The target is a helix-turn-helix transcriptional regulator from Actinomycetes, possibly a single domain of it.

Target sequence: MPSQTLRTLVRDGLVERTVEPTTPPRVSYESTTLGHGLAGSLGQLLAWIRAHAVDVADAQERHDRRQG

Starting binder sequence: SFFNFPITVPAENEDLALKQLLSTPEMREILGYPKESLLAFVDENFGDDDDDDDDGGFASRMKKIIRAMYDDYEALLAAS

The two are predicted to dock like this:
């Protein structure tokens, strides 16, 4: 299976793929300006996950709150 | 931060870039959370209101990327 993530990022203009002419050759992926917006939004998603994950983990680990 | 771009890998083993992208602690936190909950969050916070999103909406693109990341991550786990 091809990598869906990187292909989609490049296809949608969120990441730029460049071949570097080294020996052996290397490929570089770099965020575009549009891709910075996606990264910011994923950061918001992560913050939301952390807020919810902390609540669940605290309840389970401390044994004084186990409501899901 | 979230993506560790630029990512540079040998052309003959380009799939290492995917591994670098998806193996950061932040990405593992996201990809360990239930996919449908992530997708619901995107709908609620970036966007749509019944939209007839025609391919270009930010929420639609974000969900497409999340699905691709989730699929690739599951494939990496299955291969290891």

All structures here are computer models, and every effect on binding is predicted from them rather than measured.

## Step 1: Methionine in helix 2

Does M27→V make the design a weaker binder of the target?

Prediction: No, binding is about the same. Neither methionine nor valine keeps a lasting contact with the target from this spot in the binder's second helix, which probably explains the tolerance. The starting design remains the parent, the design on which the next mutation is made.

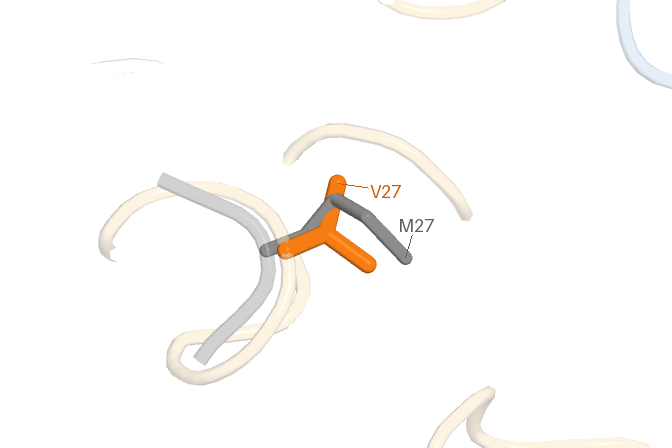
M27→V, with the old side chain gray and the new one orange; target residues, blue in close-ups, are too distant to appear here. Here and below, any dashes link polar atoms that lie close in one sampled model; the description keeps to bonds found in a majority of the models.

## Step 2: Four scattered positions

Would F2→W/A17→L/E26→M/D71→N disrupt binding to the target?

Prediction: Yes, binding is weakened. In the binder's opening loop, F2 lies against target L42 and L46, whereas tryptophan reaches only L42, and binder F3 loses its own contact with that leucine. Binder positions 17 and 26 keep their partners, target Y29 and L46, while N71 adds a hydrogen bond to target Q4. Poorer packing by the loop may outweigh the polar gain, though no mutation is tested alone. The parent stays.

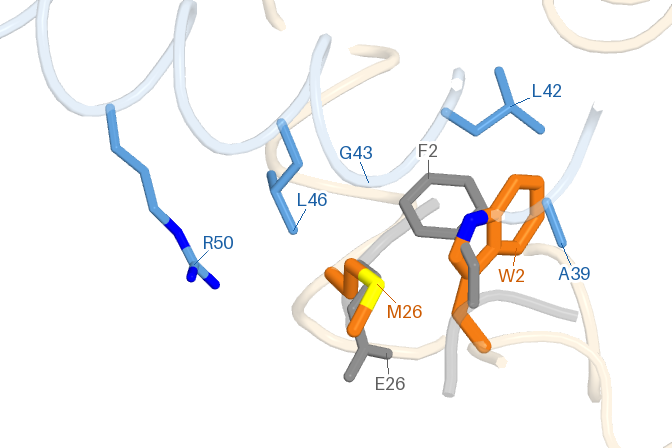
F2→W and E26→M beside target A39, L42, G43, L46 and R50.

## Step 3: A hydroxyl at position 5

Would F5→Y be a gain or a loss for binding?

Prediction: Neither one. Binder F5, in the loop before the strand, rests on target V15, Y29, E30 and S31. Tyrosine holds none of these steadily, so the contacts do not explain the even result. F5 is kept.

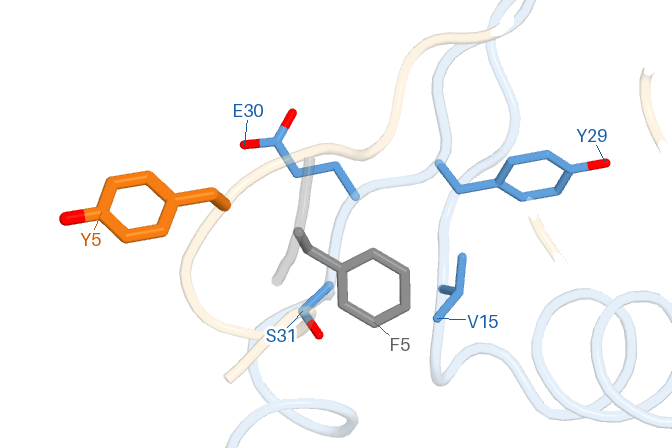
F5→Y with target V15, Y29, E30 and S31.

## Step 4: The loop after the strand

Does A11→D weaken the binder's hold on the target?

Prediction: No, binding is essentially unchanged. Binder A11 touches target P25 and forms a backbone hydrogen bond with it, which needs no particular side chain. Aspartate preserves both and also reaches target V27, while binder E14 slips off that valine. The mutation is not carried forward.

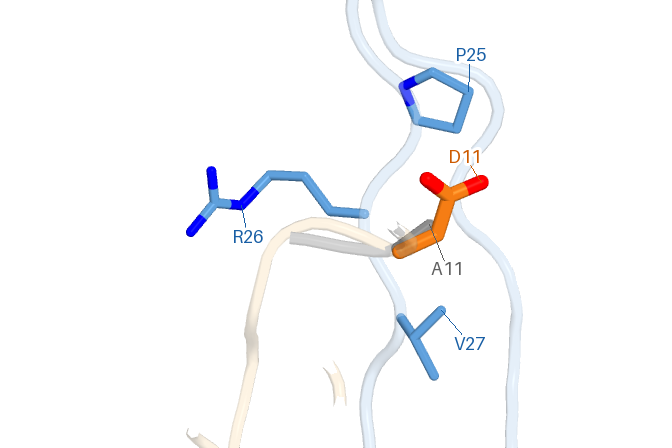
A11→D next to target P25, R26 and V27.

## Step 5: Positions 5 and 65

Would F5→L/I65→V disrupt binding?

Prediction: No, binding looks undisturbed. Leucine at binder position 5 retains target Y29 and S31 but gives up V15 and E30. In the binder's fourth helix, valine retains target L9 and L38 but gives up T8 and L14. The smaller hydrophobic residues seem to cover enough of each site, and the parent stands.

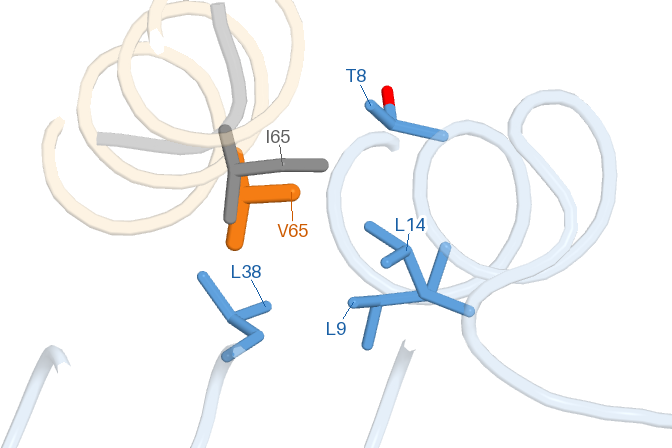
I65→V among target T8, L9, L14 and L38.

## Step 6: Alanine in helix 3

Would the binder mutation L38→A be a gain or a loss for binding?

Prediction: A gain. The leucine in the binder's third helix meets target L45 and I49, and alanine meets only L45. A lost contact does not explain an improvement, although a shorter side chain might let the helices settle together more easily. The A38 design becomes the parent.

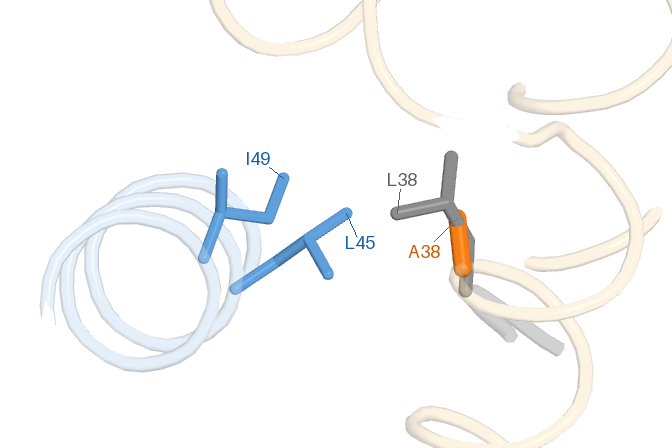
Binder L38→A facing target L45 and I49.

## Step 7: Larger residues in helices 3 and 4

Does A38→K/F46→W/K64→R/A68→L make this a weaker binder?

Prediction: Yes, far weaker. In the parent, binder A38 touches target L45, F46 lies along target S41 and Q44, K64 grazes target T8, and A68 nestles against target Q4 and T5. The variant cannot be placed reliably on the target, so its contacts are unknown. A charge beside a leucine, or bulk where alanine fits closely, could be responsible. All four mutations are dropped.

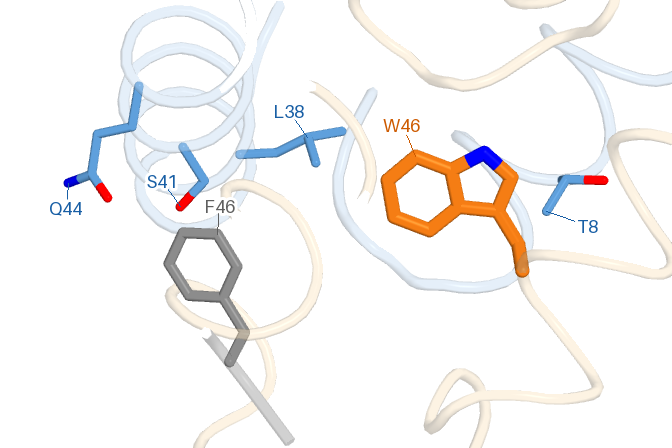
F46→W, with the variant laid onto the parent's pose, and target T8, L38, S41 and Q44.

## Step 8: An isomer at position 30

Would I30→L disrupt binding to the target?

Prediction: No, binding stays much as it is. From the binder's second helix, I30 spans target L45, L46 and I49. Leucine, equally hydrophobic but branched farther from the backbone, contacts only L45, and that apparently suffices. The parent keeps I30.

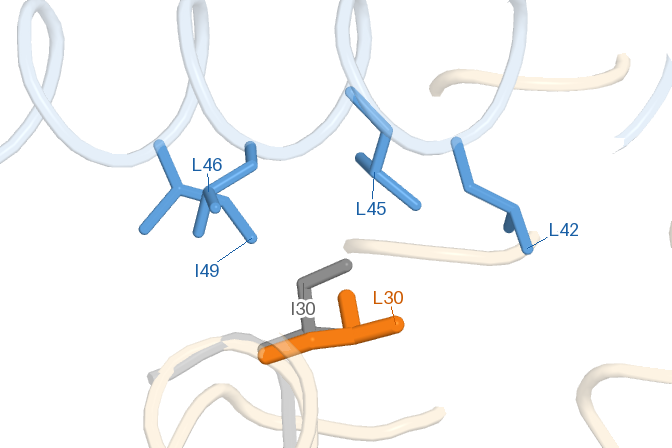
I30→L against target L42, L45, L46 and I49.

## Step 9: Neighbours in helix 4

Would K64→R/I65→V be a gain or a loss?

Prediction: A gain. Binder K64 only brushes target T8 in the parent, whereas arginine forms a salt bridge with target D12. V65 again keeps target L9 and L38 while releasing T8 and L14, and binder F58 and R61 now reach target L34.

Because I65→V is part of a neutral pair in step 5, arginine's long reach toward the carboxylate is an attractive explanation, but it is not isolated. Both mutations enter the parent.

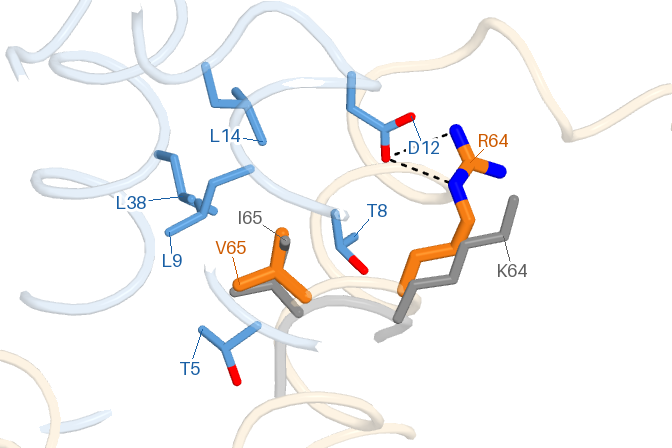
K64→R and I65→V with target T5, T8, L9, D12, L14 and L38.

## Step 10: Valine at position 38

Does A38→V make the binder weaker?

Prediction: No, binding is about level. Valine touches target L45 just as alanine does, without extending to target I49 as the original leucine did. This binder position seems comfortable with either short hydrophobic side chain. A38 stays.

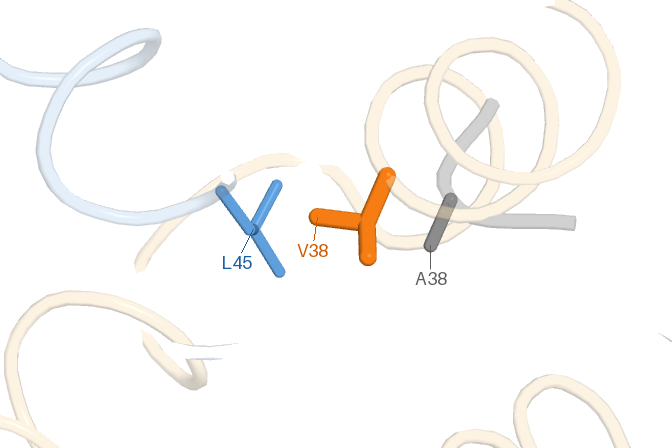
A38→V beside target L45.

## Step 11: Positions 13 and 41

Would N13→D/F41→Q disrupt binding?

Prediction: Yes, severely. Binder N13 sits in a loop without a stable target partner, but F41, in the third helix, spreads its ring over target Q44, L45 and W48. No trustworthy bound arrangement emerges for the variant. Replacing that ring with a polar amide is the likelier cause, although the added charge at position 13 cannot be excluded. The parent is retained.

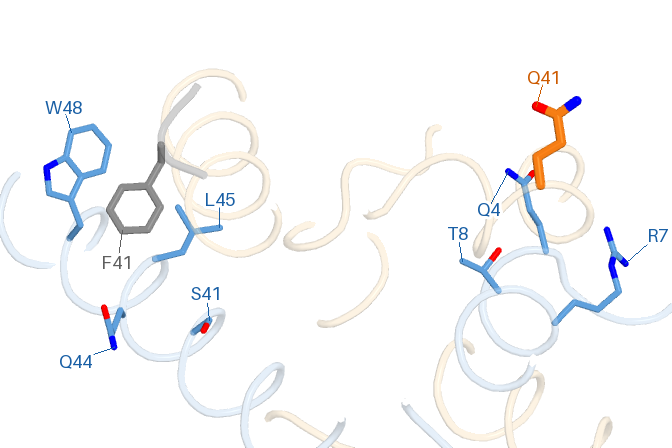
F41→Q, with the variant superimposed on the parent's pose, and target residues including Q44, L45 and W48.

## Step 12: Loop, strand and helix 2

Would F2→L/V9→A/P10→A/I30→T be a gain or a loss for binding?

Prediction: A large loss. In the parent, binder F2 and I30 both cover target L42 and L46. On the binder's strand, V9 pairs its backbone with target V27, and P10 skims target P25 and R26. The variant's position on the target is too uncertain to read contacts from. Threonine brings a hydroxyl to a greasy surface, and alanine favors a strand less than valine does, so several causes are plausible. None of these mutations is kept.

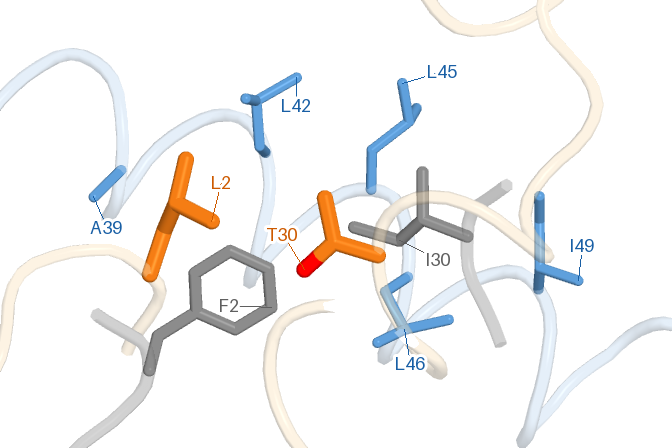
I30→T and F2→L with target A39, L42, L45, L46 and I49.

## Step 13: Positions 5 and 43

Does F5→L/D43→Q weaken binding to the target?

Prediction: No, there is little difference. Binder L5 holds target Y29 and S31 but misses V15, which phenylalanine reaches. Position 43, in the binder's third helix, has no persistent target contact as either acid or amide. The parent carries on unchanged.

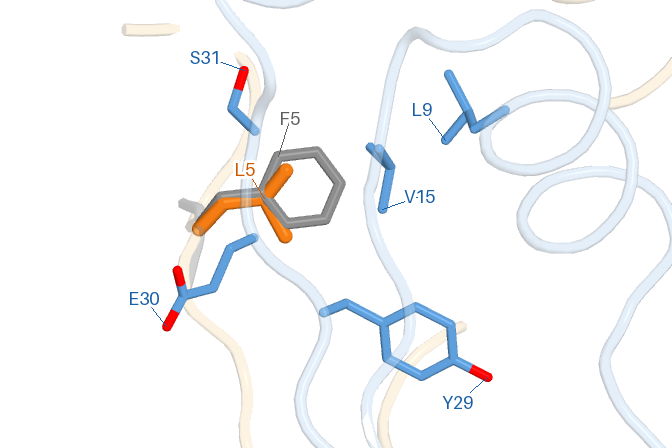
F5→L near target L9, V15, Y29, E30 and S31.

## Step 14: Position 5 alone

Would F5→L by itself disrupt binding?

Prediction: No, binding looks undisturbed. Once more the leucine keeps target Y29 and S31 and lets go of V15. An aromatic ring therefore appears optional here, and D43→Q is unlikely to be masking an effect in step 13. F5 remains.

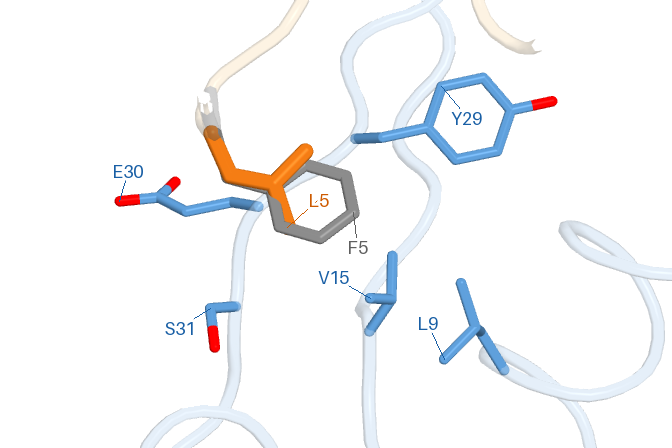
The single mutation F5→L with target L9, V15, Y29, E30 and S31.

## Step 15: Positions 30, 33, 61 and 65

Would I30→M/Y33→E/R61→L/V65→L be a gain or a loss?

Prediction: A heavy loss. Binder Y33, in the loop after the second helix, lies on target W48 and I49, and glutamate keeps only I49. Binder position 30 shifts from target L42, L45 and L46 to L45 and I49. In the fourth helix, L61 lacks arginine's hydrogen bond to the backbone of target D12 and trades target L34 for L14 and L38, while L65 keeps valine's partners.

A carboxylate replacing a ring on a hydrophobic patch is a natural suspect, but the blame may be shared. The set is discarded.

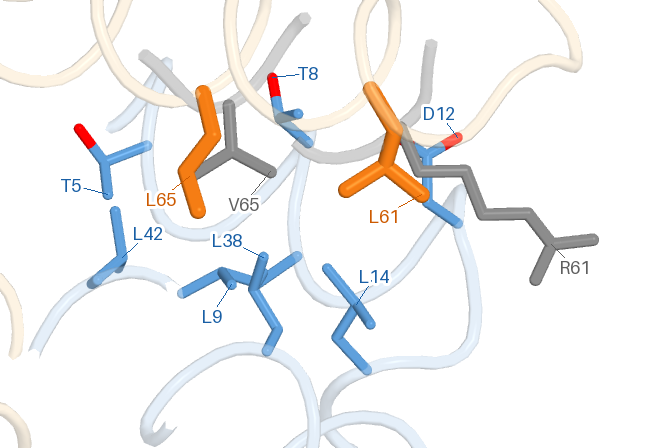
V65→L and R61→L among target residues including L9, D12, L14 and L38.

## Step 16: Positions 3, 30, 37 and 61

Does F3→L/I30→L/S37→A/R61→M make this a weaker binder?

Prediction: No, a stronger one. Binder L3 covers target L38, A39 and L42 as phenylalanine did. L30 keeps target L42 and L45 but leaves L46, and binder position 37 has no steady partner before or after. M61 gives up arginine's hydrogen bond to the target D12 backbone and its contact with target L34, and lies against target D12, L14 and L38.

Flexible, nonpolar methionine may suit those leucines. Yet L61 has the same partners in the poor variant of step 15, so these contacts alone cannot assign the credit. All four mutations pass into the parent.

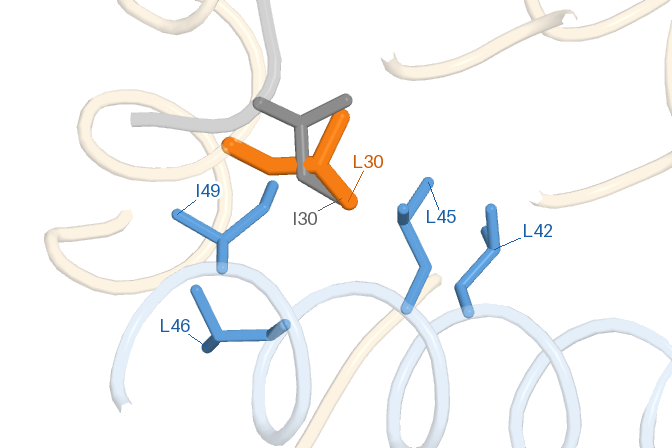
I30→L opposite target L42, L45, L46 and I49.

## Step 17: Positions 6, 11, 17 and 58

Would P6→I/A11→Y/A17→M/F58→M disrupt binding?

Prediction: Yes, binding is badly disrupted. Binder I6 settles onto target E30, Y11 adds target V27, and M17 adds target L6. However, F58 in the binder's fourth helix presses on target L34, L38 and S41, whereas methionine scarcely reaches L38 and S41. Binder F2 also loses target A39, G43 and L46. The additions seemingly cannot repay the packing lost along this target helix. The parent stays.

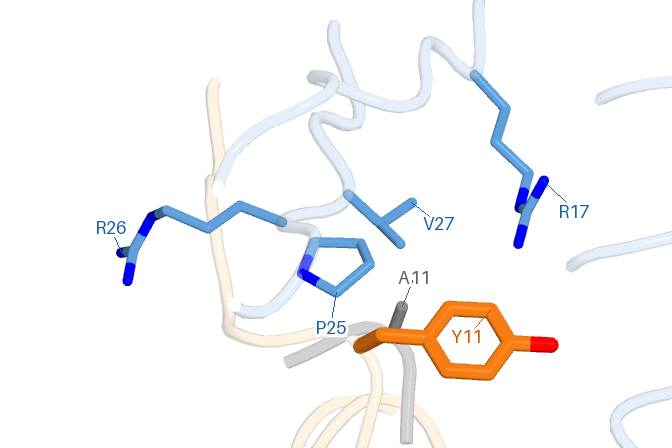
A11→Y with target R17, P25, R26 and V27.

## Step 18: Threonine in helix 4

Would M69→T be a gain or a loss for binding?

Prediction: A loss. Binder M69 makes a backbone hydrogen bond to target T5 and lies against target T5 and L42. Threonine preserves the bond but loses the packing, and binder F2, L3 and L30 lose touch with target A39, L38 and L42, respectively. As the only mutation, it suggests that a long nonpolar side chain matters here. M69 is kept.

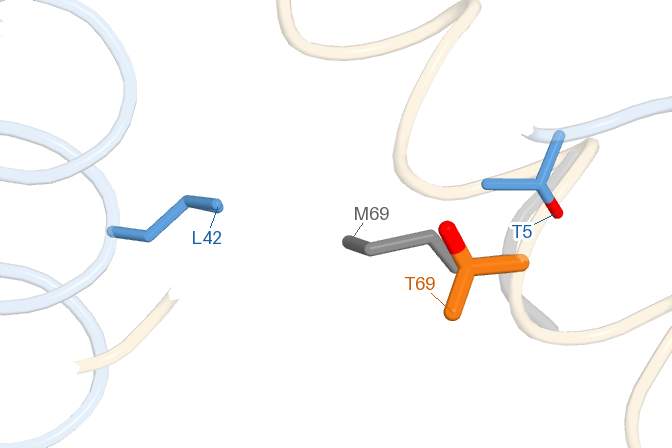
M69→T with target T5 and L42.

## Step 19: Helices 1 and 2

Does E14→M/L18→I/E26→D/L30→F make the design a weaker binder?

Prediction: Yes, weaker. Binder E14 forms a salt bridge with target R17 and a hydrogen bond to target Y29, and methionine can make neither. Binder I18 adds target T5 to its contact with S3, D26 gains a salt bridge with target R50, and F30 keeps target L42 and L45. Losing glutamate's polar pairing may outweigh the additions, though the effects cannot be separated. The parent is unchanged.

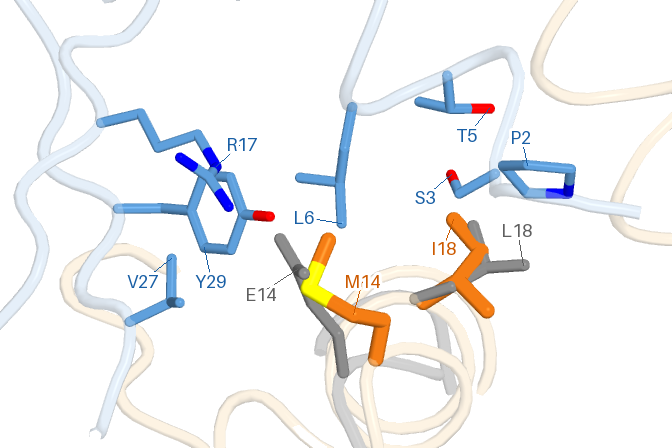
E14→M and L18→I with target P2, S3, T5, L6, R17, V27 and Y29.

## What this target wants

The best design overall comes from step 16 and is predicted to bind far better than the start, with a confidently modelled interface. It carries F3→L/I30→L/S37→A/L38→A/R61→M/K64→R/I65→V.

Final binder sequence: SFLNFPITVPAENEDLALKQLLSTPEMRELLGYPKEAALAFVDENFGDDDDDDDDGGFASMMKRVIRAMYDDYEALLAAS

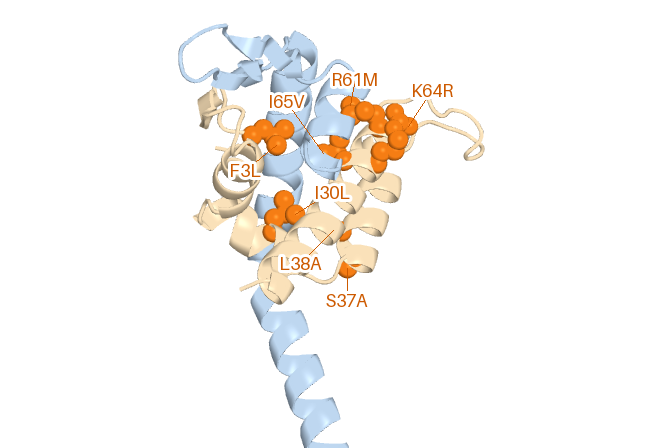
The final complex, with the target pale blue, the binder pale orange and side chains that differ from the start as orange spheres.

The predictions favor broad hydrophobic coverage of the target helix running from L34 to R50. The binder supplies it with aromatic rings at F2, Y33, F41 and F58, aliphatic side chains at L3, L30 and V65, and methionines at 61, 62 and 69. Single mutations give the clearest evidence on size: binder position 69 prefers methionine to threonine, while position 38 prefers a short residue, alanine or valine, to leucine.

Around that surface, the favored design pairs the backbone of binder I7, V9 and A11 with target Y29, V27 and P25. It matches charges by setting binder E14 against target R17, E29 against target R50 and R64 against target D12. A small A68 and a hydrogen-bonding D72 on the binder meet target Q4 and T5. Binder positions 5, 11, 27 and 43 appear to allow some variation.

The predictions disfavor variants that put polar residues at binder positions 30, 33 or 41, remove the ring at 58 or the acid at 14, or crowd positions 38 and 68. Those warnings are inferred from combined mutations, so each is tentative. Added contacts do not reliably improve predicted binding, especially when they come at the expense of packing on the target's leucine-rich helix.